Student: The target is a CspA family cold shock protein from Rhodobacterales.

Target sequence: MLGLVLWFNPEARVGMIWCDDQGPLAFLAPEVDLPHGREALDCGDQITFSVEMRDDVRYVRDVLSVTSAMGATDPREILAGYHSTREAESHLSIVA

Starting binder: MSKKKKKEYLKKLAKLEQAIENGEDWEEPMEEFIKEFFKENGGGFDEEIAKLIFDRGKTSPKSLIKLMKAIVEYLAEEEEEQ

Here is the predicted structure of the unmutated complex.
């Protein structure tokens, strides 16, 4: 599954991931190894990952790849791109 | 995060959980908690990111609370371990 890092705390190595299936946010715990010896993620990074459900929380299980936000900007702009490519008809926030 | 701050966050999360269960007005207080959390625990405050988290999380509000509890526990453990 593809996700976008919305927030990451480098001290505790925990993060919140927006999931491209438009389901619940995923939690990245410090026990999860990052590929290529990475120790941290940044807001706006994109990851490919697997999840598992624990206690009604979507936990990141494996992180398979990380694409840095080079050339990518704000997570809000990246998320708008996800919605456009997957849901080409409407802008969700405009319906209100 | 200090033990005092951990207890404050967990207390706020428990109140939010109870409000959800009781059908009380929980959405505004939950968004405020998320904004406060990121302001205190994230590099730089970003209200738009907090809104994205809240907008996605409010579709499964109990799950969001459990996720926030997990984050609080990890933040507190790292500080005590060091």
């Amino acid at each position: 599954m593809l996700g976008l890092v919305l927030w990451f705390n480098p001290e505790a190595r925990v993060g919140m991931i927006w999931c491209d299936d438009q389901g619940p946010l995923a939690f990245l715990a410090p026990e999860v190894d990052l590929p290529h010896g990475r120790e941290a993620l940044d807001c706006g990074d994109q990851i490919t990952f697997s999840v598992e459900m624990r206690d009604d929380v979507r936990y990141v299980r494996d992180v398979l790849s990380v694409t840095s936000a080079m050339g990518a900007t704000d997570p809000r702009e990246i998320l708008a791109g996800y919605h456009s490519t997957r849901e080409a008809e409407s802008h969700l926030s405009i319906v209100a | 995060m200090s033990k005092k701050k951990k207890k404050e966050y967990l207390k706020k999360l428990a109140k939010l959980e109870q409000a959800i269960e009781n059908g009380e007005d929980w959405e505004e207080p939950m968004e405020e908690f998320i904004k406060e959390f990121f302001k205190e625990n994230g590099g730089g405050f970003d209200e738009e990111i907090a809104k994205l988290i809240f907008d996605r999380g409010k579709t499964s509000p109990k799950s969001l609370i459990k996720l926030m509890k997990a984050i609080v526990e990890y933040l507190a453990e790292e500080e005590e371990e060091q």

Tutor: Every structure and binding outcome here comes from computation rather than measurement.

Student: The first step is Gly42→Ala/Ile53→Lys/Ser63→Val in the binder. What happens?

Tutor: Loop residue Gly42 grazes target Trp7, Ile53 in helix 3 packs on target Leu6, Met16 and Leu25, and Ser63 in helix 4 hydrogen-bonds to target Asp56's backbone. The variant is a poorer predicted binder. The pose shifts, and Lys53 leaves Met16 and Leu25, lying against target Leu6, Trp18 and Leu79. A charge probably suits this greasy patch badly, though Val63 also gives up a hydrogen bond.

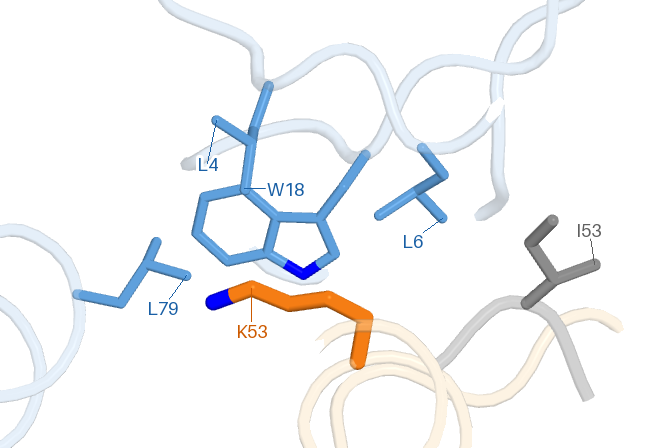
Ile53→Lys near target Leu6, Trp18 and Leu79, with the old binder laid onto the new pose (old side chain gray, new orange, target blue). Throughout, dashed lines are the polar contacts of just the one model drawn; the text goes by what most predictions agree on, which may be fewer bonds.

Student: What about Leu64→Phe/Leu67→Ala/Met68→Lys in helix 4?

Tutor: Leu67 rests on target Met16, Leu25, Phe27 and Val57, while Leu64 and Met68 skim that patch. This is a far poorer predicted binder. Ala67 keeps only Phe27. Phe64 and Lys68 both reach Met16, but apparently cannot make up for the missing hydrophobic bulk.

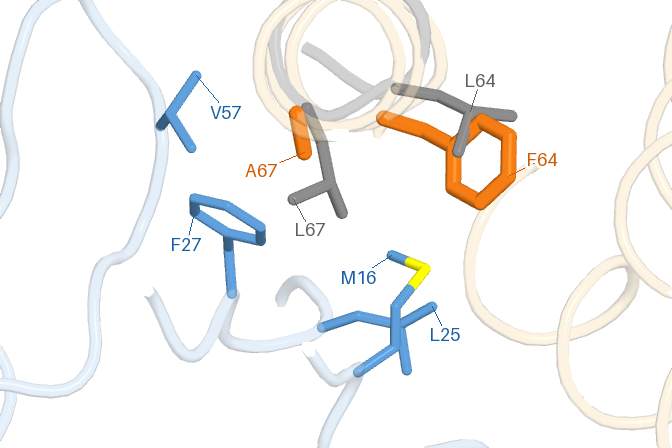
Leu67→Ala/Leu64→Phe with target Met16, Leu25, Phe27 and Val57.

Student: And Asn41→Ile/Glu48→Asp/Tyr74→Ile?

Tutor: Asn41's backbone bonds to target Asn9, and Glu48 leans on target Arg76. Tyr74 covers target Val14, Phe27, Pro30 and Glu31, hydrogen-bonding to the last. Predicted binding is about unchanged, so the start remains the incumbent. Ile74 loses only Glu31, Ile41 adds packing on target Trp7, and Asp48 forms a salt bridge with Arg76. Gains and losses may cancel.

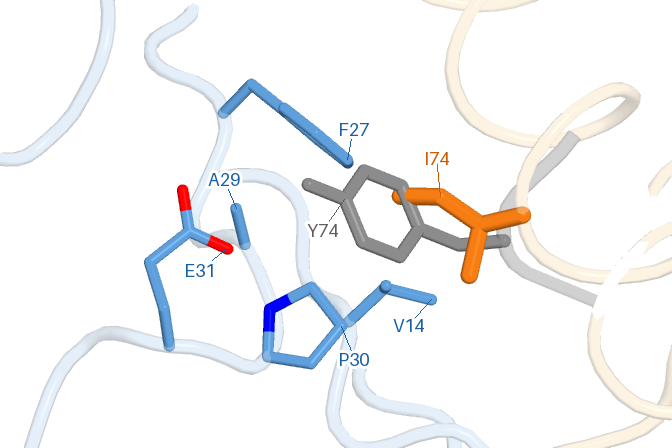
Tyr74→Ile with target Val14, Phe27, Pro30 and Glu31.

Student: How does Ile49→Phe/Thr59→Arg in helix 3 fare?

Tutor: Ile49 touches target Leu6 and Pro75, and Thr59 has no lasting partner. The result is neither a better nor a poorer predicted binder and is not kept. Phe49 extends to target Cys43 and Gly44, and Arg59 bonds to target Gln22's backbone, so extra contacts alone guarantee nothing.

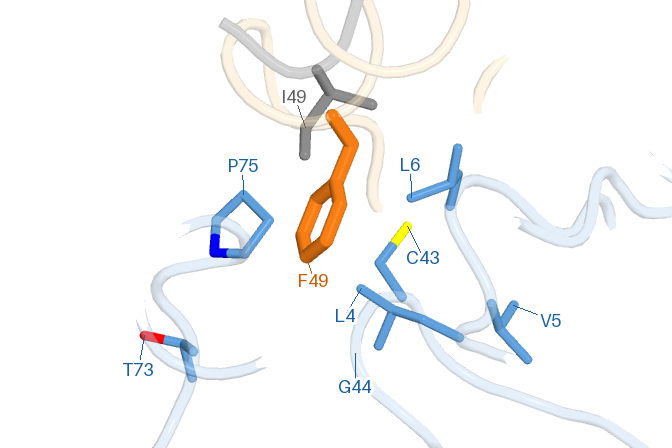
Ile49→Phe with target Leu6, Cys43, Gly44 and Pro75.

Student: What does Ala70→Val/Glu78→Trp do?

Tutor: In helix 4, Ala70 sits on target Phe27 and Glu78 on target Ala12. The pair gives a better predicted binder, which becomes the incumbent. Val70 stays on Phe27, while Trp78 spreads over target Glu11 and Ala12 and bonds to Glu11's backbone. More nonpolar coverage, or removing an acid near Glu11, could explain it.

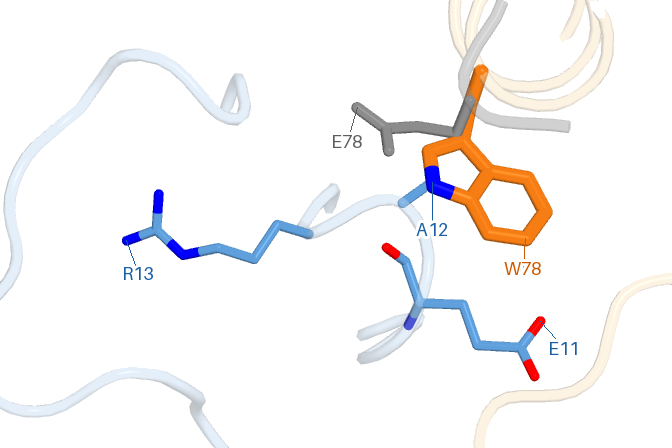
Glu78→Trp with target Glu11, Ala12 and Arg13.

Student: From there, Ser63→Thr/Leu67→Tyr/Leu75→Glu?

Tutor: Leu67 occupies its hydrophobic patch, Ser63 brushes target Asp56, and Leu75 brushes target Asn9, Ala12 and Val14. Out comes a much poorer predicted binder. Tyr67 bonds to the backbone of target Leu25 and Arg58 but leaves Met16 and Phe27, and Glu75 bonds to Asn9. Those polar links seemingly do not repay the lost packing.

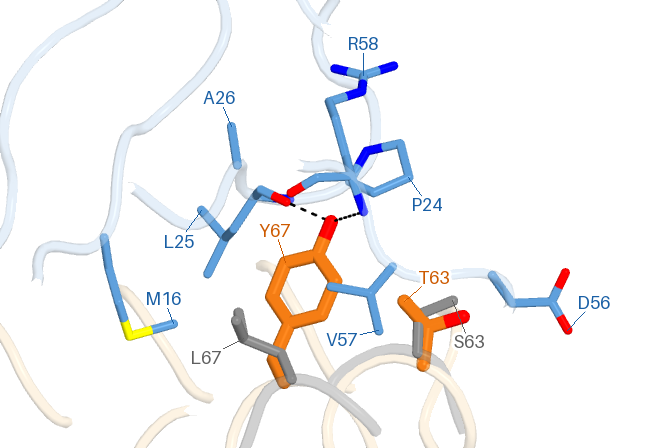
Leu67→Tyr/Ser63→Thr with target Met16, Leu25, Asp56, Val57 and Arg58.

Student: Next is Glu48→Gln/Leu52→Met/Ser60→Phe.

Tutor: Glu48 now forms a salt bridge with target Arg76, Leu52 packs on Arg76 and target Leu79, and loop residue Ser60 has no regular contact. This is a better predicted binder, and all three substitutions carry forward. Gln48 drops the bridge, Met52 adds target Pro75, and Phe60 covers the target's Gln22, Gly23 and Pro24. The new packing plausibly outweighs an ion pair, though no substitution is isolated.

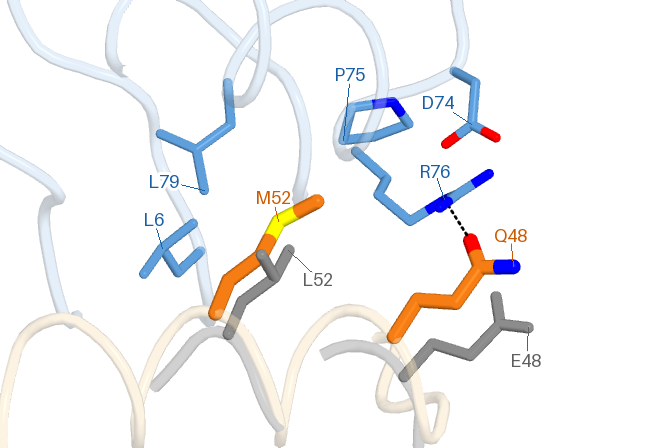
Leu52→Met/Glu48→Gln with target Asp74, Pro75, Arg76 and Leu79.

Student: What of Phe38→Leu/Gly43→Glu/Leu75→Ala?

Tutor: Phe38 in helix 2 lies on target Trp7 and Met16, Gly43 skims target Trp7, Phe8 and Cys43, and Leu75 meets target Asn9. The change yields a poorer predicted binder. Leu38 keeps only Trp7, Glu43 finds no stable partner, and Ala75 scarcely reaches the target. Thinner packing may be responsible, but the blame cannot be divided.

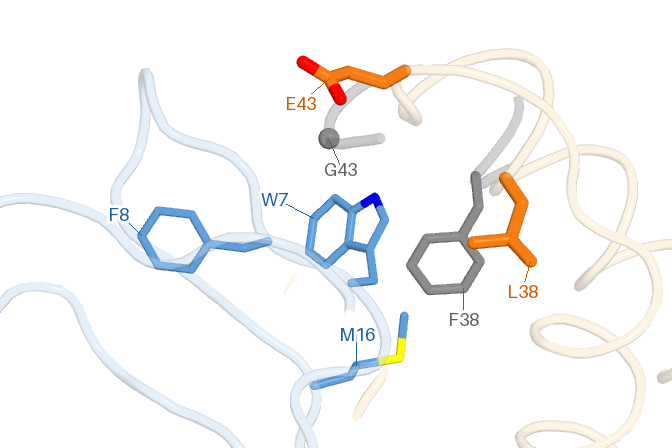
Phe38→Leu/Gly43→Glu with target Trp7, Phe8 and Met16.

Student: And Phe38→His/Phe60→Arg/Leu67→Lys?

Tutor: Phe38 covers target Trp7 and Met16, Phe60 the target's Gln22 loop, and Leu67 the patch around target Phe27. The variant is a far poorer predicted binder. His38 loses Met16, and Arg60 holds only target Pro24. Lys67 keeps leucine's partners and bonds to target Leu25's backbone, but burying its charge is probably costly.

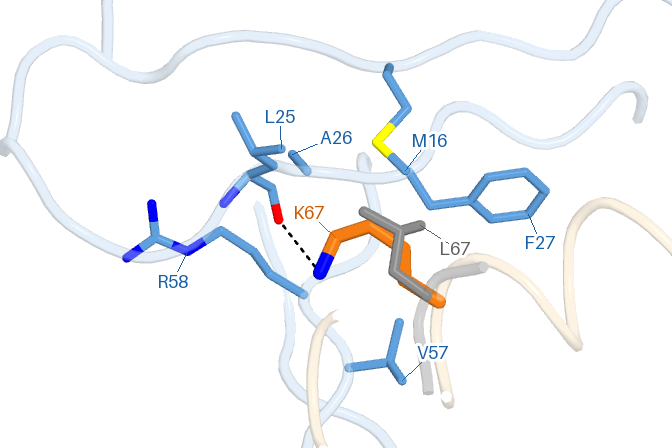
Leu67→Lys with target Met16, Leu25, Ala26, Phe27 and Val57.

Student: What happens with Gln48→Glu/Leu67→Phe?

Tutor: Gln48 hardly touches target Asp74 and Arg76, while Leu67 contacts target Met16, Leu25, Phe27 and Val57. Again the design is a far poorer predicted binder. Glu48 regains its bridge to Arg76, and Phe67 trades Val57 for target Ala26. These contacts do not explain so large a drop.

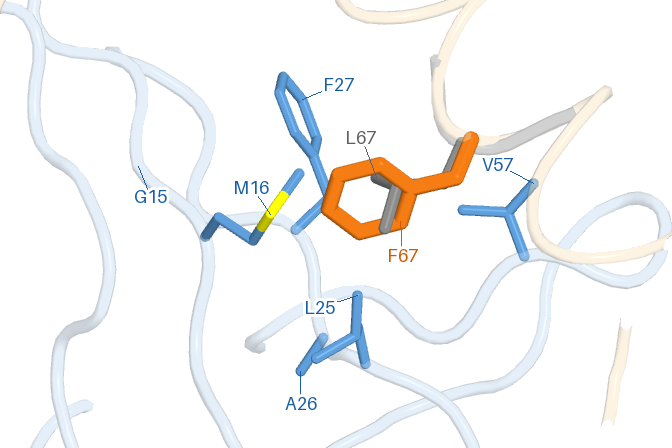
Leu67→Phe with target Met16, Leu25, Ala26, Phe27 and Val57.

Student: How about Arg56→Trp/Gly57→Leu/Tyr74→Val?

Tutor: Arg56 in helix 3 packs on target Trp18, Gln22 and Leu25, hydrogen-bonding to Gln22 and the backbone of target Cys19 and Gly23. Gly57 has no settled contact, and Tyr74 bonds to target Glu31. This makes a much poorer predicted binder. Trp56 keeps Trp18 and Leu25 without the hydrogen bonds, Leu57 reaches Leu25, and Val74 loses Glu31. Since losing Glu31 was tolerated with Ile74, arginine's network is the likelier loss.

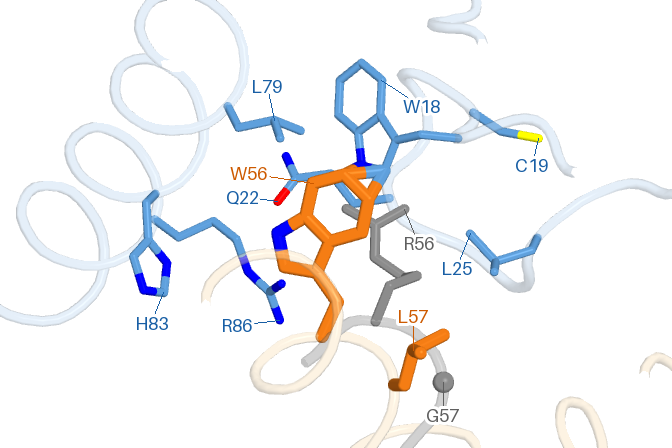
Arg56→Trp/Gly57→Leu with target Trp18, Cys19, Gln22 and Leu25.

Student: And Phe38→Glu/Phe60→Met?

Tutor: Phe38 rests on target Trp7 and Met16, and Phe60 on target Gln22, Gly23 and Pro24. A far poorer predicted binder results. Glu38 only grazes Trp7, and Met60 loses Gln22. I suspect chiefly the acid, which is ill suited to that nonpolar surface.

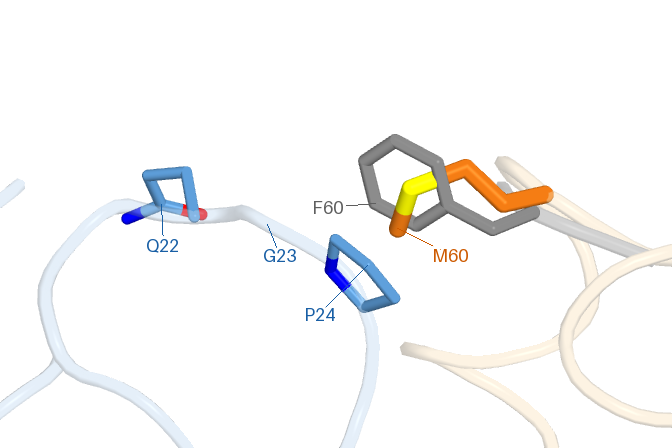
Phe60→Met with target Gln22, Gly23 and Pro24.

Student: What does Arg56→Thr/Val70→Lys/Leu75→Asn give?

Tutor: Arg56 bonds to the target's Gln22 loop, Val70 packs on target Phe27 and Tyr59, and Leu75 on target Asn9. It is a much poorer predicted binder. Lys70 and Asn75 hydrogen-bond to Tyr59 and Asn9 respectively, but Thr56 keeps only packing on target Trp18 and Leu25. Threonine seems too short to reach the loop, and a charge beside Phe27 may add to the cost.

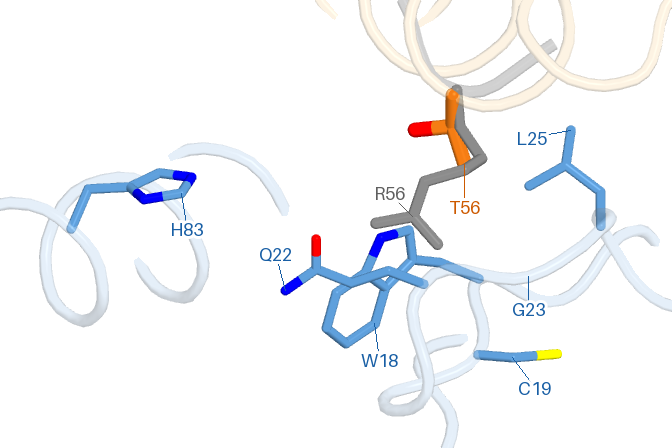
Arg56→Thr with target Trp18, Cys19, Gln22, Gly23 and Leu25.

Student: Then Ile53→Phe/Lys66→Trp?

Tutor: Ile53 touches target Met16 and Leu25, and Lys66 in helix 4 forms a salt bridge with target Asp56. The pair is a far poorer predicted binder. Phe53 adds target Leu6, but Trp66 barely meets the target, and binder Leu67 loses target Val57. The broken bridge, crowding by Phe53, or both may be responsible.

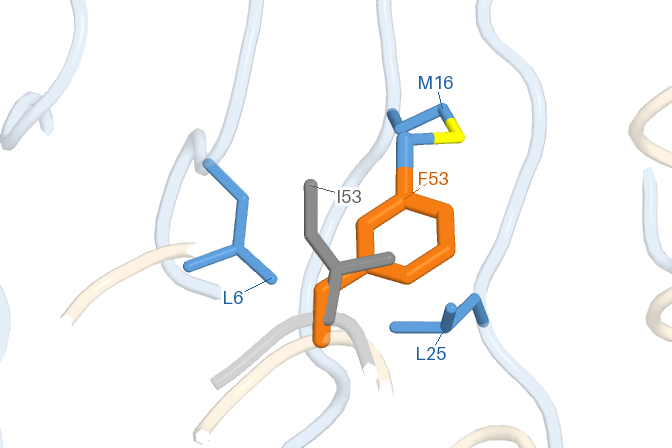
Ile53→Phe with target Leu6, Met16 and Leu25.

Student: What about Asn41→Lys/Arg56→His?

Tutor: Asn41 now just brushes target Trp7 and Asn9, while Arg56 holds the target's Gln22 loop. This one is a poorer predicted binder. Lys41's backbone bonds to Asn9, and His56 bonds to target Trp18 but lets go of the loop. Every replacement for Arg56 has lost those loop bonds, which suggests they matter.

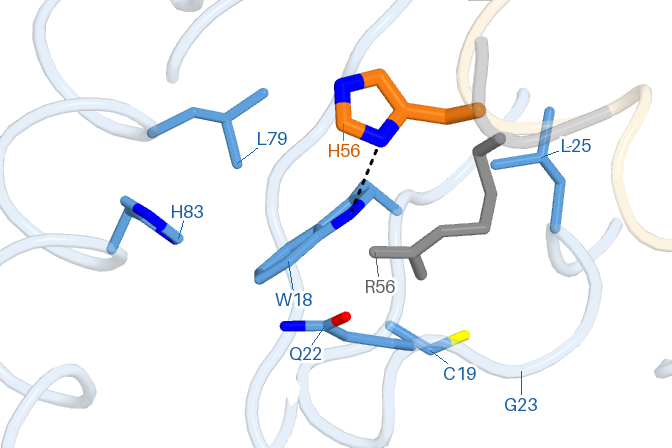
Arg56→His with target Trp18, Cys19, Gln22, Gly23 and Leu79.

Student: And Phe38→Leu/Ile49→Phe/Leu67→Phe?

Tutor: Phe38 contacts target Trp7 and Met16, Ile49 target Leu6 and Cys43, and Leu67 target Met16, Leu25, Phe27 and Val57. Together they make a better predicted binder, the new incumbent. Leu38 keeps both partners, which binder Phe37 now shares. Phe49 adds target Gly44, and Phe67 swaps Val57 for target Ala26. Arg56 loses some loop bonds but retains one to target Gln22's backbone.

Each substitution appeared earlier without a gain, so context evidently matters. Perhaps the smaller Leu38 makes room for Phe67, since both touch Met16.

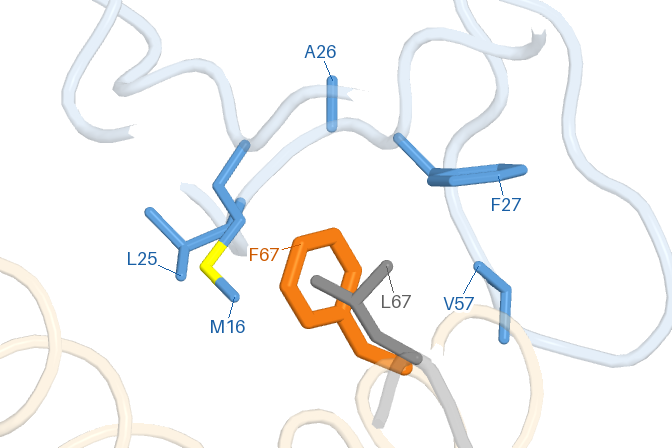
Leu67→Phe with target Met16, Leu25, Ala26, Phe27 and Val57.

Student: How does Phe37→Asn/Gly43→Ala/Phe49→Ser do?

Tutor: Phe37 lies on target Trp7 and Met16, Gly43 skims the region around target Phe8, and Phe49 covers target Leu6, Cys43 and Gly44. The outcome is a far poorer predicted binder. Asn37 hardly reaches Met16, Ala43 touches target Pro10, and Ser49 bonds to Leu6's backbone and target Arg76 but leaves Cys43 and Gly44. Small polar groups probably cannot replace the rings' packing.

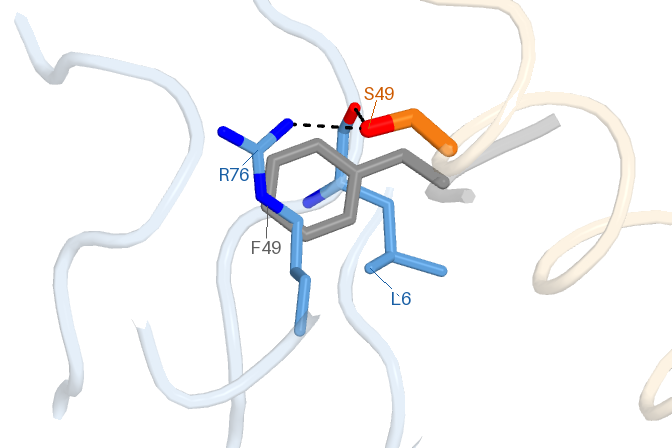
Phe49→Ser with target Leu6 and Arg76, with the old binder laid onto the new pose.

Student: Which design is best overall?

Tutor: The incumbent completed by Phe38→Leu/Ile49→Phe/Leu67→Phe, which also carries Ala70→Val/Glu78→Trp and Glu48→Gln/Leu52→Met/Ser60→Phe. It is a far better predicted binder than the start, with a confidently modelled interface.

Its sequence: MSKKKKKEYLKKLAKLEQAIENGEDWEEPMEEFIKEFLKENGGGFDEQFAKMIFDRGKTFPKSLIKFMKVIVEYLAEWEEEQ

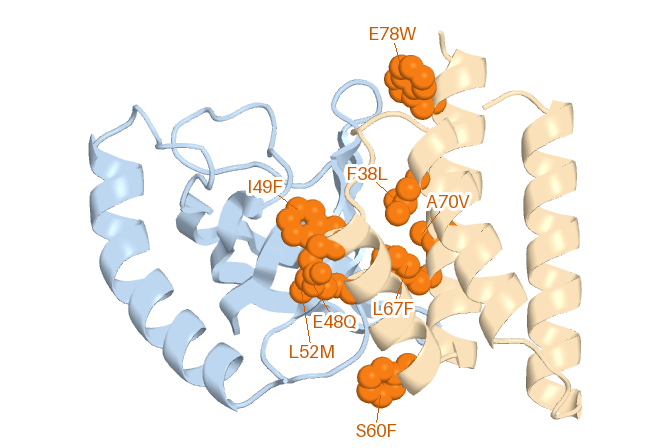
The whole final complex, target pale blue and binder pale orange, with side chains that differ from the start as orange spheres.

Student: What does this target want from a binder?

Tutor: The predictions favor hydrophobic cover over the target's strand residues Leu6, Trp7, Met16 and Phe27, and neighboring Leu25. Binder Phe37, Leu38, Phe49, Met52, Ile53, Phe67, Val70 and Ile71 supply it, with sizes that seem to need matching, especially at 38 and 67. At the edges, they favor binder Phe60 on target Pro24, Trp78 on target Glu11 and Ala12, and a sizable side chain at 74 over target Val14 and Pro30.

The polar partners that look worth keeping are binder Arg56 at the target's Gln22 loop and Lys66 at target Asp56, whereas the salt bridge from position 48 appears dispensable. Since substitutions came in groups, these are inferences, but the predictions argue against charged or small side chains in the hydrophobic center, and against trading its packing for hydrogen bonds.